Side-chain swaps in a nanobody against a STAS domain protein

The target, a STAS domain-containing protein from Geodermatophilus: MSQGTADTTTSGDPWTGADTRPQAPSFTATLDQVHGVVRTRGHLDALAADLLSGSIVALQRQGHRELTVQLRPLATIDADARRLLTDLAGRLAVDGVRLTFE

The starting nanobody: QVQLVESGGGLVQAGGSLRLSCAASGFTSDTGTMGWYRQAPGKQRELVAAIGFLGTTGYGDSVKGRFTISRGNAKNTVYLQMNSLSVEDTAVYYCARVEPTLEFGPGNETVSYWGQGTQVTVSS

Here is the predicted structure of the unmutated complex.
Amino acid sequence: MSQGTADTTTSGDPWTGADTRPQAPSFTATLDQVHGVVRTRGHLDALAADLLSGSIVALQRQGHRELTVQLRPLATIDADARRLLTDLAGRLAVDGVRLTFE
Amino acid sequence: QVQLVESGGGLVQAGGSLRLSCAASGFTSDTGTMGWYRQAPGKQRELVAAIGFLGTTGYGDSVKGRFTISRGNAKNTVYLQMNSLSVEDTAVYYCARVEPTLEFGPGNETVSYWGQGTQVTVSS
């Protein structure tokens, strides 16, 4: 996958194929809107953390007061991504929303 | 209906500059990442630049320091300022949008949308 925050091969041209070339794992997230849980996979760089923050804000807007991000199987996480998410957790706490990482 | 419309491509001499624009419409959420990818003939599509919901930017290694991504006032427009262009920057440039899914389920992956692409050709 490219080094961006998106899987560039999931839409558009059916003739585009790099299926014979190695690709670094992309970041993906799955939302459990019923339980306020986000399950992540892949490497968490700053752009992925920004994208994840968007998902977390969307769940907050739905009224969830406790939100969980599940990082299993273990994803690697950059220092600036960790800082971005730690800052988000602090802002959510001011609004009475608890964000935890497992 | 989601639409991404690129403009600003064309022919430019090496050392020159171009500014690409992408106007996005039809989205139901203000969260998500916008960006630019490029594909040169015979090469893999590669990330050029991205800008996230919180303003986080990222750049491909080959363009760092020369290209700058930014948002317009409407937040549904992104720009790519390309300076110090070389022949190696010749490619089709695609606007892209990345959104995480909001529904639970296996295989609910980030849905992405592509523009039709705009050609950038750098002559020596």
């Amino acid at each position: 996958m490219s080094q961006g925050t998106a899987d560039t091969t999931t839409s558009g041209d059916p003739w585009t194929g790099a299926d014979t070339r190695p690709q670094a794992p992309s970041f993906t997230a799955t939302l459990d809107q019923v339980h306020g849980v986000v399950r992540t996979r892949g490497h968490l760089d700053a752009l992925a953390a920004d994208l994840l923050s968007g998902s977390i804000v969307a769940l907050q807007r739905q009224g969830h007061r406790e939100l969980t991000v599940q990082l299993r199987p273990l994803a690697t996480i950059d220092a600036d991504a960790r800082r971005l998410l730690t800052d988000l957790a602090g802002r959510l706490a001011v609004d009475g929303v608890r964000l935890t990482f497992e | 209906q989601v639409q991404l419309v690129e403009s600003g491509g064309g022919l430019v001499q090496a050392g020159g500059s171009l500014r690409l624009s992408c106007a996005a419409s039809g989205f139901t959420s203000d969260t998500g990442t916008m960006g630019w990818y490029r594909q040169a003939p015979g090469k893999q599509r590669e990330l050029v630049a991205a800008i996230g919901f919180l303003g986080t930017t990222g750049y491909g290694d080959s363009v760092k320091g020369r290209f700058t991504i930014s948002r317009g006032n409407a937040k549904n427009t992104v720009y790519l300022q390309m300076n110090s262009l070389s022949v190696e920057d010749t490619a089709v440039y695609y606007c892209a949008r990345v959104e995480p899914t909001l529904e639970f389920g296996p295989g609910n992956e980030t849905v992405s949308y592509w523009g039709q692409g705009t050609q950038v050709t750098v002559s020596s």

The site centres on a helical stretch of the target. The nanobody's CDR1 loop meets target G54 and R61, CDR2 gathers around target L47 and D50, and CDR3 covers target L51 and S55 and reaches a strand at target L31. All structures and binding outcomes here are computed predictions, with nothing measured in an assay.

Numbering runs sequentially along each chain and follows no antibody scheme. Target residues are always marked as such; all others are the nanobody's. Each variant is built on and compared with the reference, the best design so far, beginning with the starting nanobody.

In CDR1, T31 rests against target G54, while G52 in CDR2 grazes target L47 and D50. Does T31Q/G52Q help or harm binding?

Prediction: It harms binding severely. The variant has no reliable pose, so its contacts cannot be read. Glutamine may be too long for one or both of these positions beside the helix.

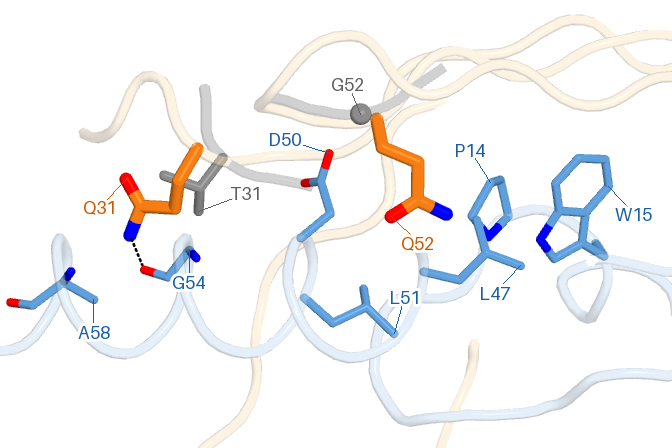
T31Q/G52Q near target L47, D50 and G54, with old side chains in gray, new ones in orange and target residues in blue. Each close-up shows one of several predicted models, with close polar atoms joined by dashes; only those that persist from model to model count as bonds in the text.

L54 in CDR2 lies against target D50 and L84, and its backbone hydrogen-bonds to that aspartate. V98 in CDR3 touches target L51. Is L54Y/V98K worse at binding than the reference?

Prediction: Yes, far worse. The pose shifts, and Y54 keeps the backbone bond but trades target L84 for target S53. K98 finds no stable partner. Losing both leucine contacts probably weakens the hydrophobic part of the interface.

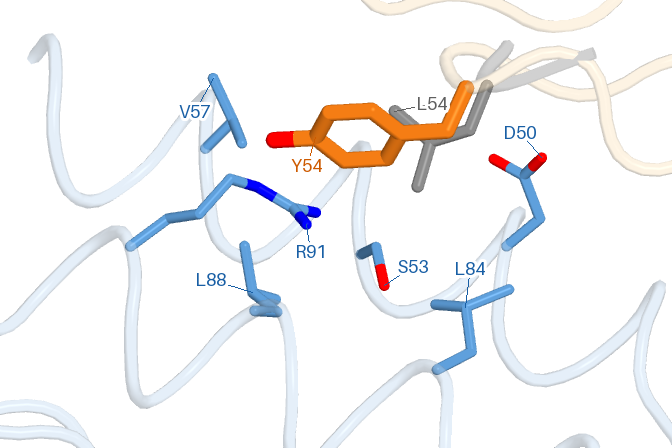
L54Y with target D50, S53 and L84.

L54 is again the leucine against target D50 and L84, and T101 in CDR3 only brushes target L31. How would binding shift with L54S/T101Y?

Prediction: It would likely weaken. In a shifted pose, S54 adds a hydrogen bond to target D50 but no longer reaches target L84, and Y101 remains marginal. The new polar bond may be poor compensation for leucine's packing.

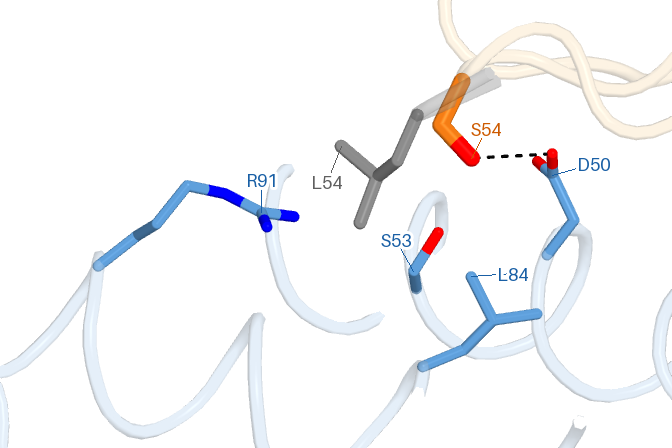
L54S with target D50, S53 and L84.

T31 sits on target G54, while its CDR1 neighbour G32 has no lasting contact. How does T31R/G32D change binding?

Prediction: It erodes binding sharply. No dependable pose emerges to explain why. Arginine might be repelled by target R61, or the loop might need glycine's flexibility at position 32.

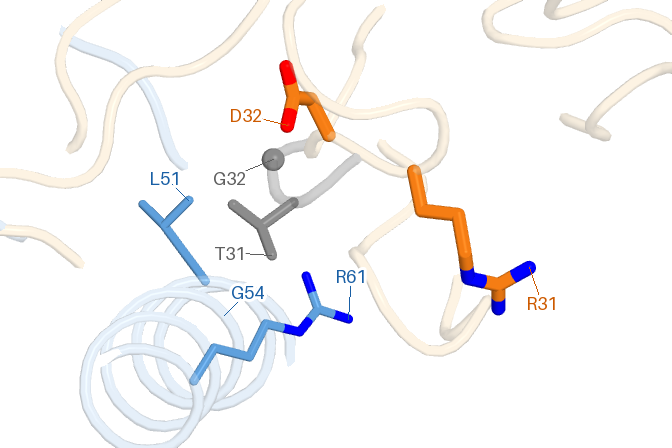
T31R/G32D laid onto the reference pose, with target L51, G54 and R61.

In CDR3, L102 leans on target L31, and T110 has no steady partner. In what direction, if any, would L102E/T110F move binding?

Prediction: Upward, and this variant becomes the reference. The pose shifts, E102 forms a backbone-to-backbone hydrogen bond with target L31, F110 lies against target T28, and F53 gains target V57. CDR3 seems better seated along the strand, though neither swap can be credited alone and the new bond does not use glutamate's charge.

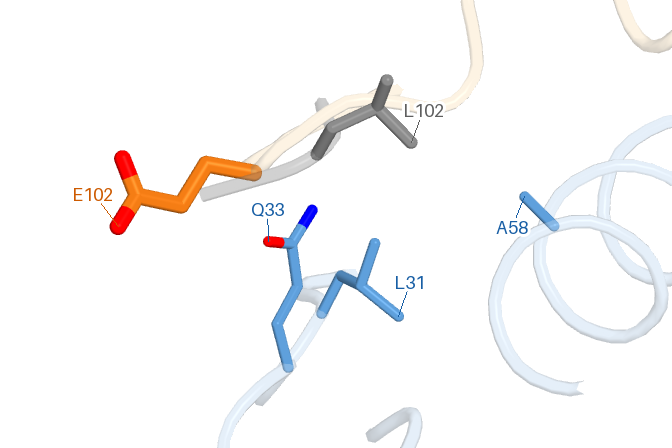
L102E with target L31, Q33 and A58.

P106 in CDR3 touches F27 in a target loop. True or false: with P106L, the nanobody no longer binds as well as the reference?

Prediction: False; it binds better, and P106L is carried forward. As the pose adjusts, L106 settles against target L47, A48 and L51, and F104 picks up target V38. Leucine probably suits this nonpolar patch because it reaches farther than proline and frees the backbone.

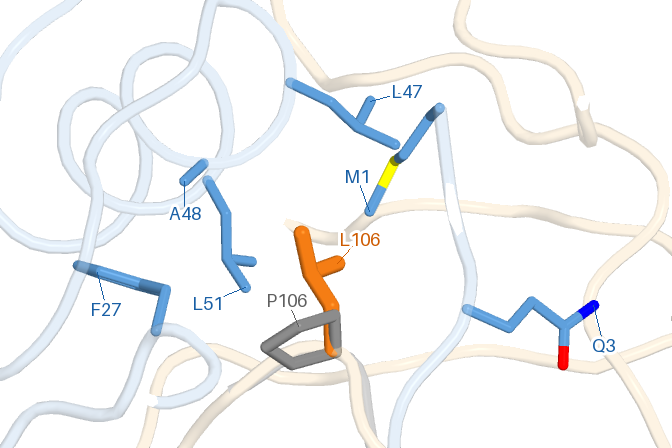
P106L with target F27, L47, A48 and L51.

T31 contacts target G54, and G107 in CDR3 makes no consistent contact. Does T31D/G107V help or harm binding?

Prediction: It harms binding. D31 forms a salt bridge with target R61 and V107 meets target T28, but L106 loses target A48 and L51. The disturbed hydrophobic packing may outweigh the added charge pair.

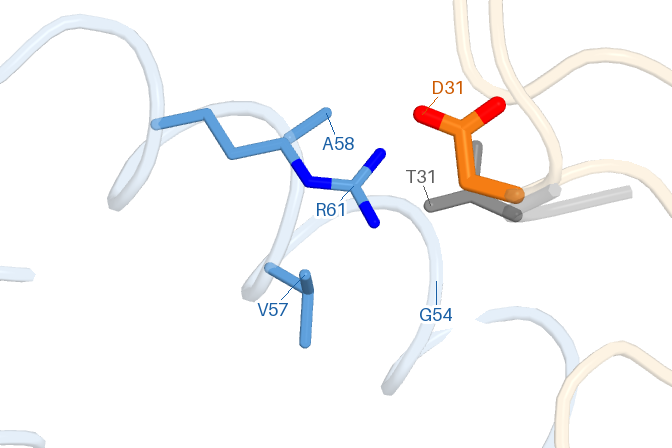
T31D with target G54, V57 and R61.

T33 in CDR1 skims target L47 and L51. T56 in CDR2 touches target A46 and D50, bonding to the latter through both backbone and side chain. Is T33I/T56I worse at binding than the reference?

Prediction: No, they are comparable, and the reference stays. The pose shifts and I33 presses on both leucines. I56 adds target L47 and L84 but gives up the side-chain bond, while L106 exchanges target L51 for target F27. The gains and losses appear to cancel.

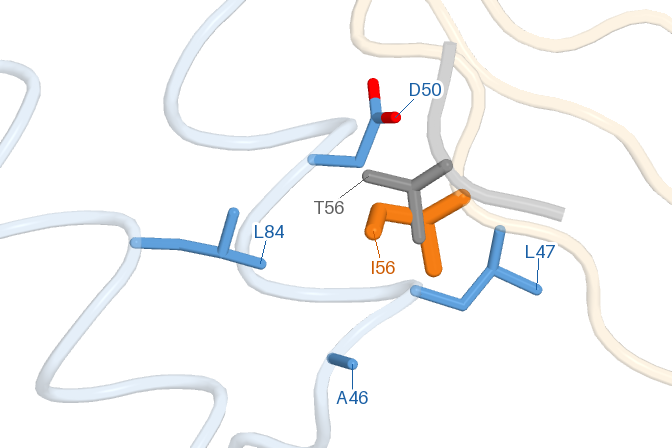
T56I with target A46, L47, D50 and L84.

In CDR3, P100 fits against target L51, G54 and S55, while G105 lightly touches target F27, T28 and L51. How would binding shift with P100G/G105R?

Prediction: It would likely weaken. The G100 backbone bonds to target S55, and R105 bonds to target S26 and lies along target F27 and T28. Despite these and other gains, proline's packing is gone, F104 loses target V38 and F110 loses target T28. A looser loop may be the cost.

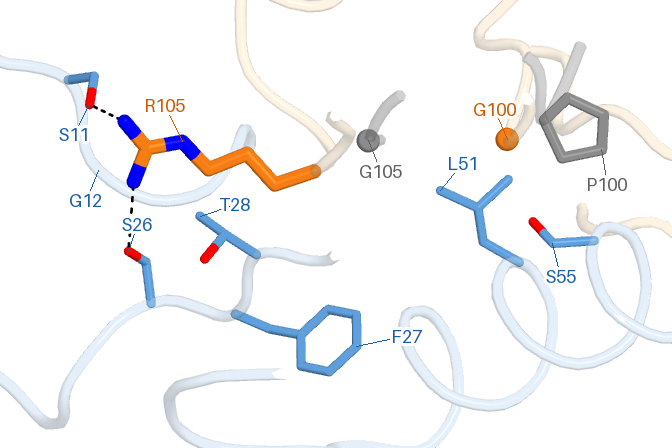
P100G/G105R with target S26, F27, T28, L51 and S55.

E109 in CDR3 has no regular contact with the target. How does E109H change binding?

Prediction: It leaves binding about as is, and the swap is not kept. H109 also finds no partner, which suggests that the charge here matters little.

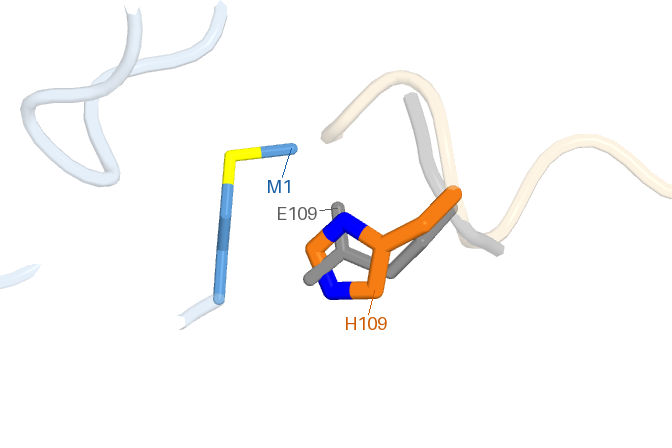
E109H near target M1, with the reference laid onto the new pose.

E103 in CDR3 lies against T30 on the target strand. In what direction, if any, would E103D move binding?

Prediction: No clear direction; it stays put, as does the reference. The shorter D103 hydrogen-bonds to target T30, perhaps merely replacing a bond to water.

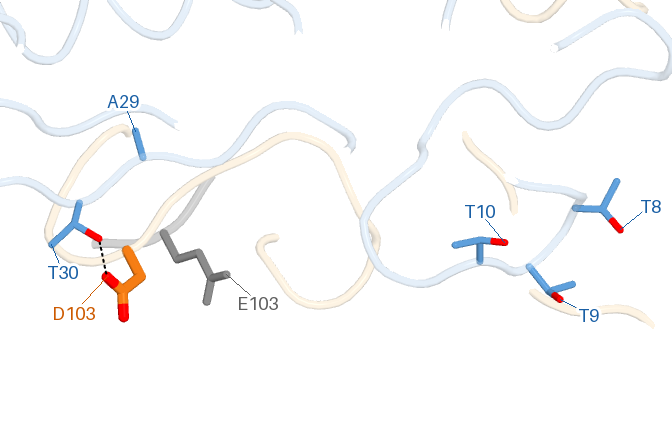
E103D with target A29 and T30.

E103K reverses the charge of that same glutamate beside target T30. True or false: this variant no longer binds as well as the reference?

Prediction: False; it binds about as well, and E103 stays. K103 still rests on target T30. That neutral partner seems to have little preference for either charge.

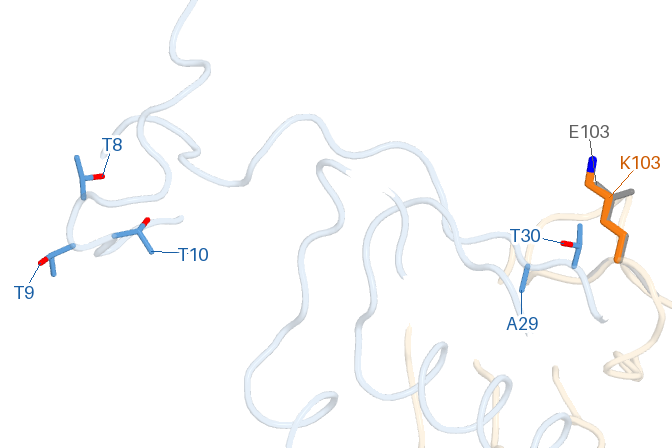
E103K with target A29 and T30.

F53 in CDR2 covers target G54 and V57, and its backbone bonds to target D50. N108 in CDR3 has no steady contact. Does F53H/N108P help or harm binding?

Prediction: It helps, and both swaps enter the reference. H53 keeps the backbone bond, nestles against target D50 and G54, and adds hydrogen bonds to their backbones and to target S53. F104 gains target L52, while L54 loses target S53 and L106 loses target A48. Histidine plausibly fits because its ring can both pack and hydrogen-bond. P108 has no stable contact but could contribute by stiffening CDR3.

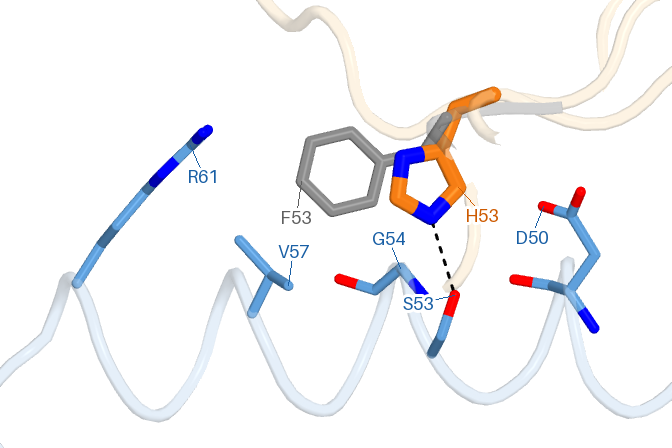
F53H with target D50, S53, G54 and V57.

P100 still lies on target L51, G54 and S55, and G105 just reaches target F27 and L51. Is P100Y/G105Q worse at binding than the reference?

Prediction: Yes, worse. Y100 keeps proline's partners and Q105 bonds to target T28, but V98 loses target L51, and F104 loses target F27 and L52. The larger side chains may lever their neighbours off the surface.

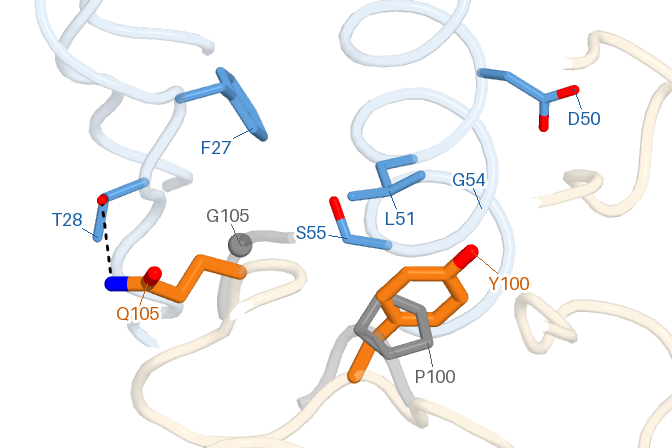
P100Y/G105Q with target F27, T28, L51, G54 and S55.

In the current reference, E103 only grazes target A29 and T30. How would binding shift with E103N?

Prediction: It would probably not shift, so the reference stands. N103 hydrogen-bonds to target T30. With acidic, basic and neutral residues faring alike, this side chain appears to contribute little.

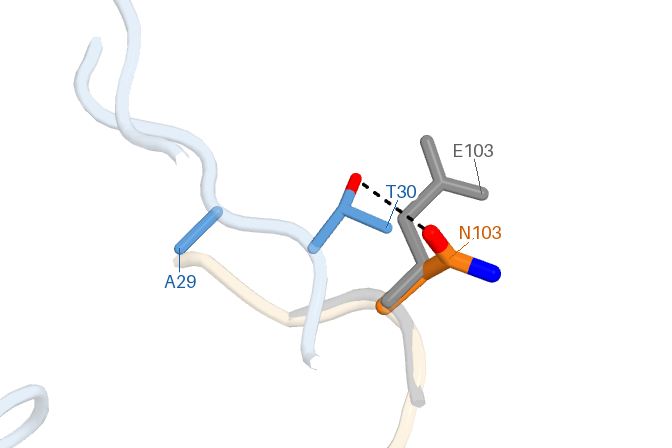
E103N with target A29 and T30.

In CDR2, G52 sits at the edge of contact with target L47 and D50, and T57 brushes target L47. How does G52F/T57S change binding?

Prediction: It erodes binding greatly. F52 presses on target L47, D50 and L51, S57 stays peripheral, and L106 gains target F27 and A48. However, H53 loses its packing against target D50 and its bonds to target S53 and G54. The bulky ring at position 52 probably pushes the histidine out of place.

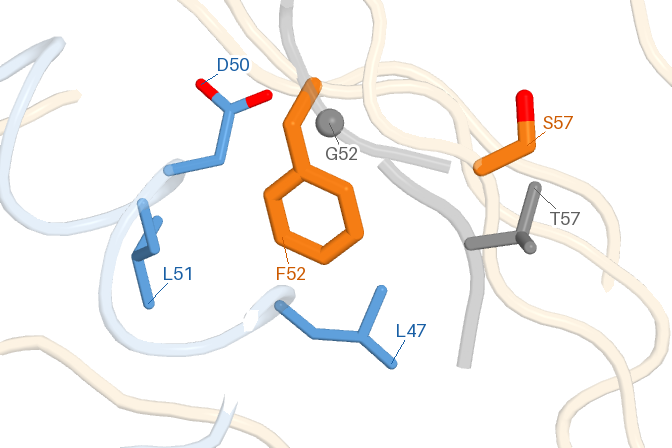
G52F/T57S with target L47, D50 and L51.

H53 hydrogen-bonds to target D50, S53 and G54. F104 in CDR3 sits among target F27, A29, V38, L51, L52 and S55, pairing its backbone with that of target A29. In what direction, if any, would H53N/F104M move binding?

Prediction: Downward. N53 retains only its backbone bond to target D50. M104 keeps the backbone pairing but touches just target A29 and S55, and T31 and V98 lose their packing against the helix. The rings likely fill their sites better than these replacements, although their shares of the loss cannot be separated.

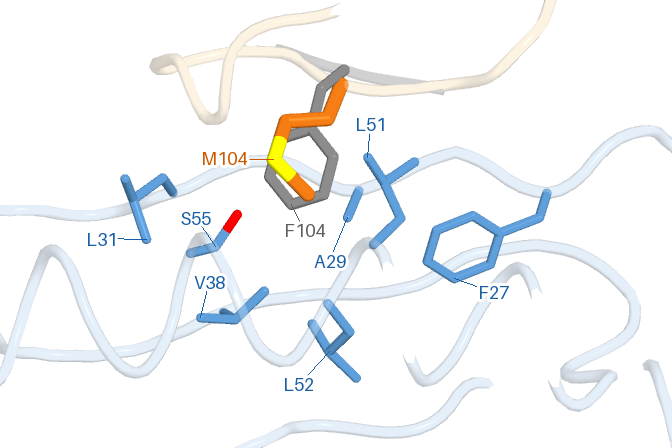
F104M with target F27, A29, V38, L51, L52 and S55.

The best design overall carries F53H/L102E/P106L/N108P/T110F. It has a confidently modelled interface and is predicted to bind far better than the start.

Its sequence: QVQLVESGGGLVQAGGSLRLSCAASGFTSDTGTMGWYRQAPGKQRELVAAIGHLGTTGYGDSVKGRFTISRGNAKNTVYLQMNSLSVEDTAVYYCARVEPTEEFGLGPEFVSYWGQGTQVTVSS

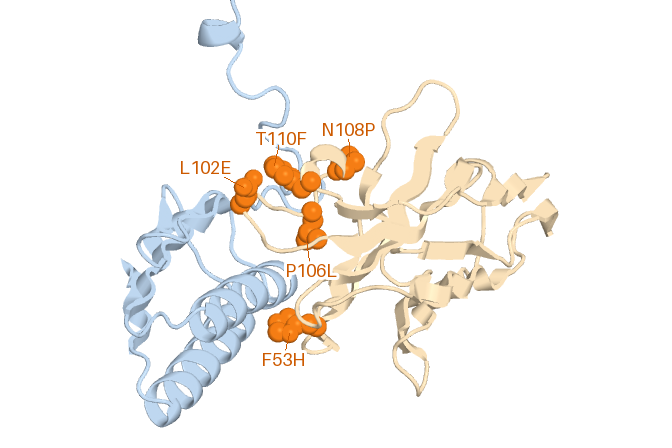
The whole final complex, with the target in pale blue, the nanobody in pale orange and side chains that differ from the start as orange spheres.

Against this target, the predictions favor a binder that holds the helix and the neighbouring strand together. On the helix, the backbones of H53, L54 and T56 converge on target D50. The favored side chains are a hydrogen-bonding ring at position 53 and a leucine at 54 that reaches target L84, while D30 pairs with target R61. In CDR3, nonpolar V98, P100, F104 and L106 surround target L51, with the aromatic F104 spanning helix and strand. L106 is the only gain shown by a lone swap. Along the strand, positions 102 and 104 supply backbone bonds, and F110 covers target T28.

Positions 103 and 109 tolerate the polar and charged swaps tried, and 33 and 56 accept isoleucine together. The predictions disfavor bulk at G52 or G105, long or charged replacements for T31, a charge at V98, and giving up L54, P100 or F104, though each warning rests on paired swaps. Above all, they disfavor adding a contact at the expense of the hydrophobic packing or the hydrogen bonds around H53.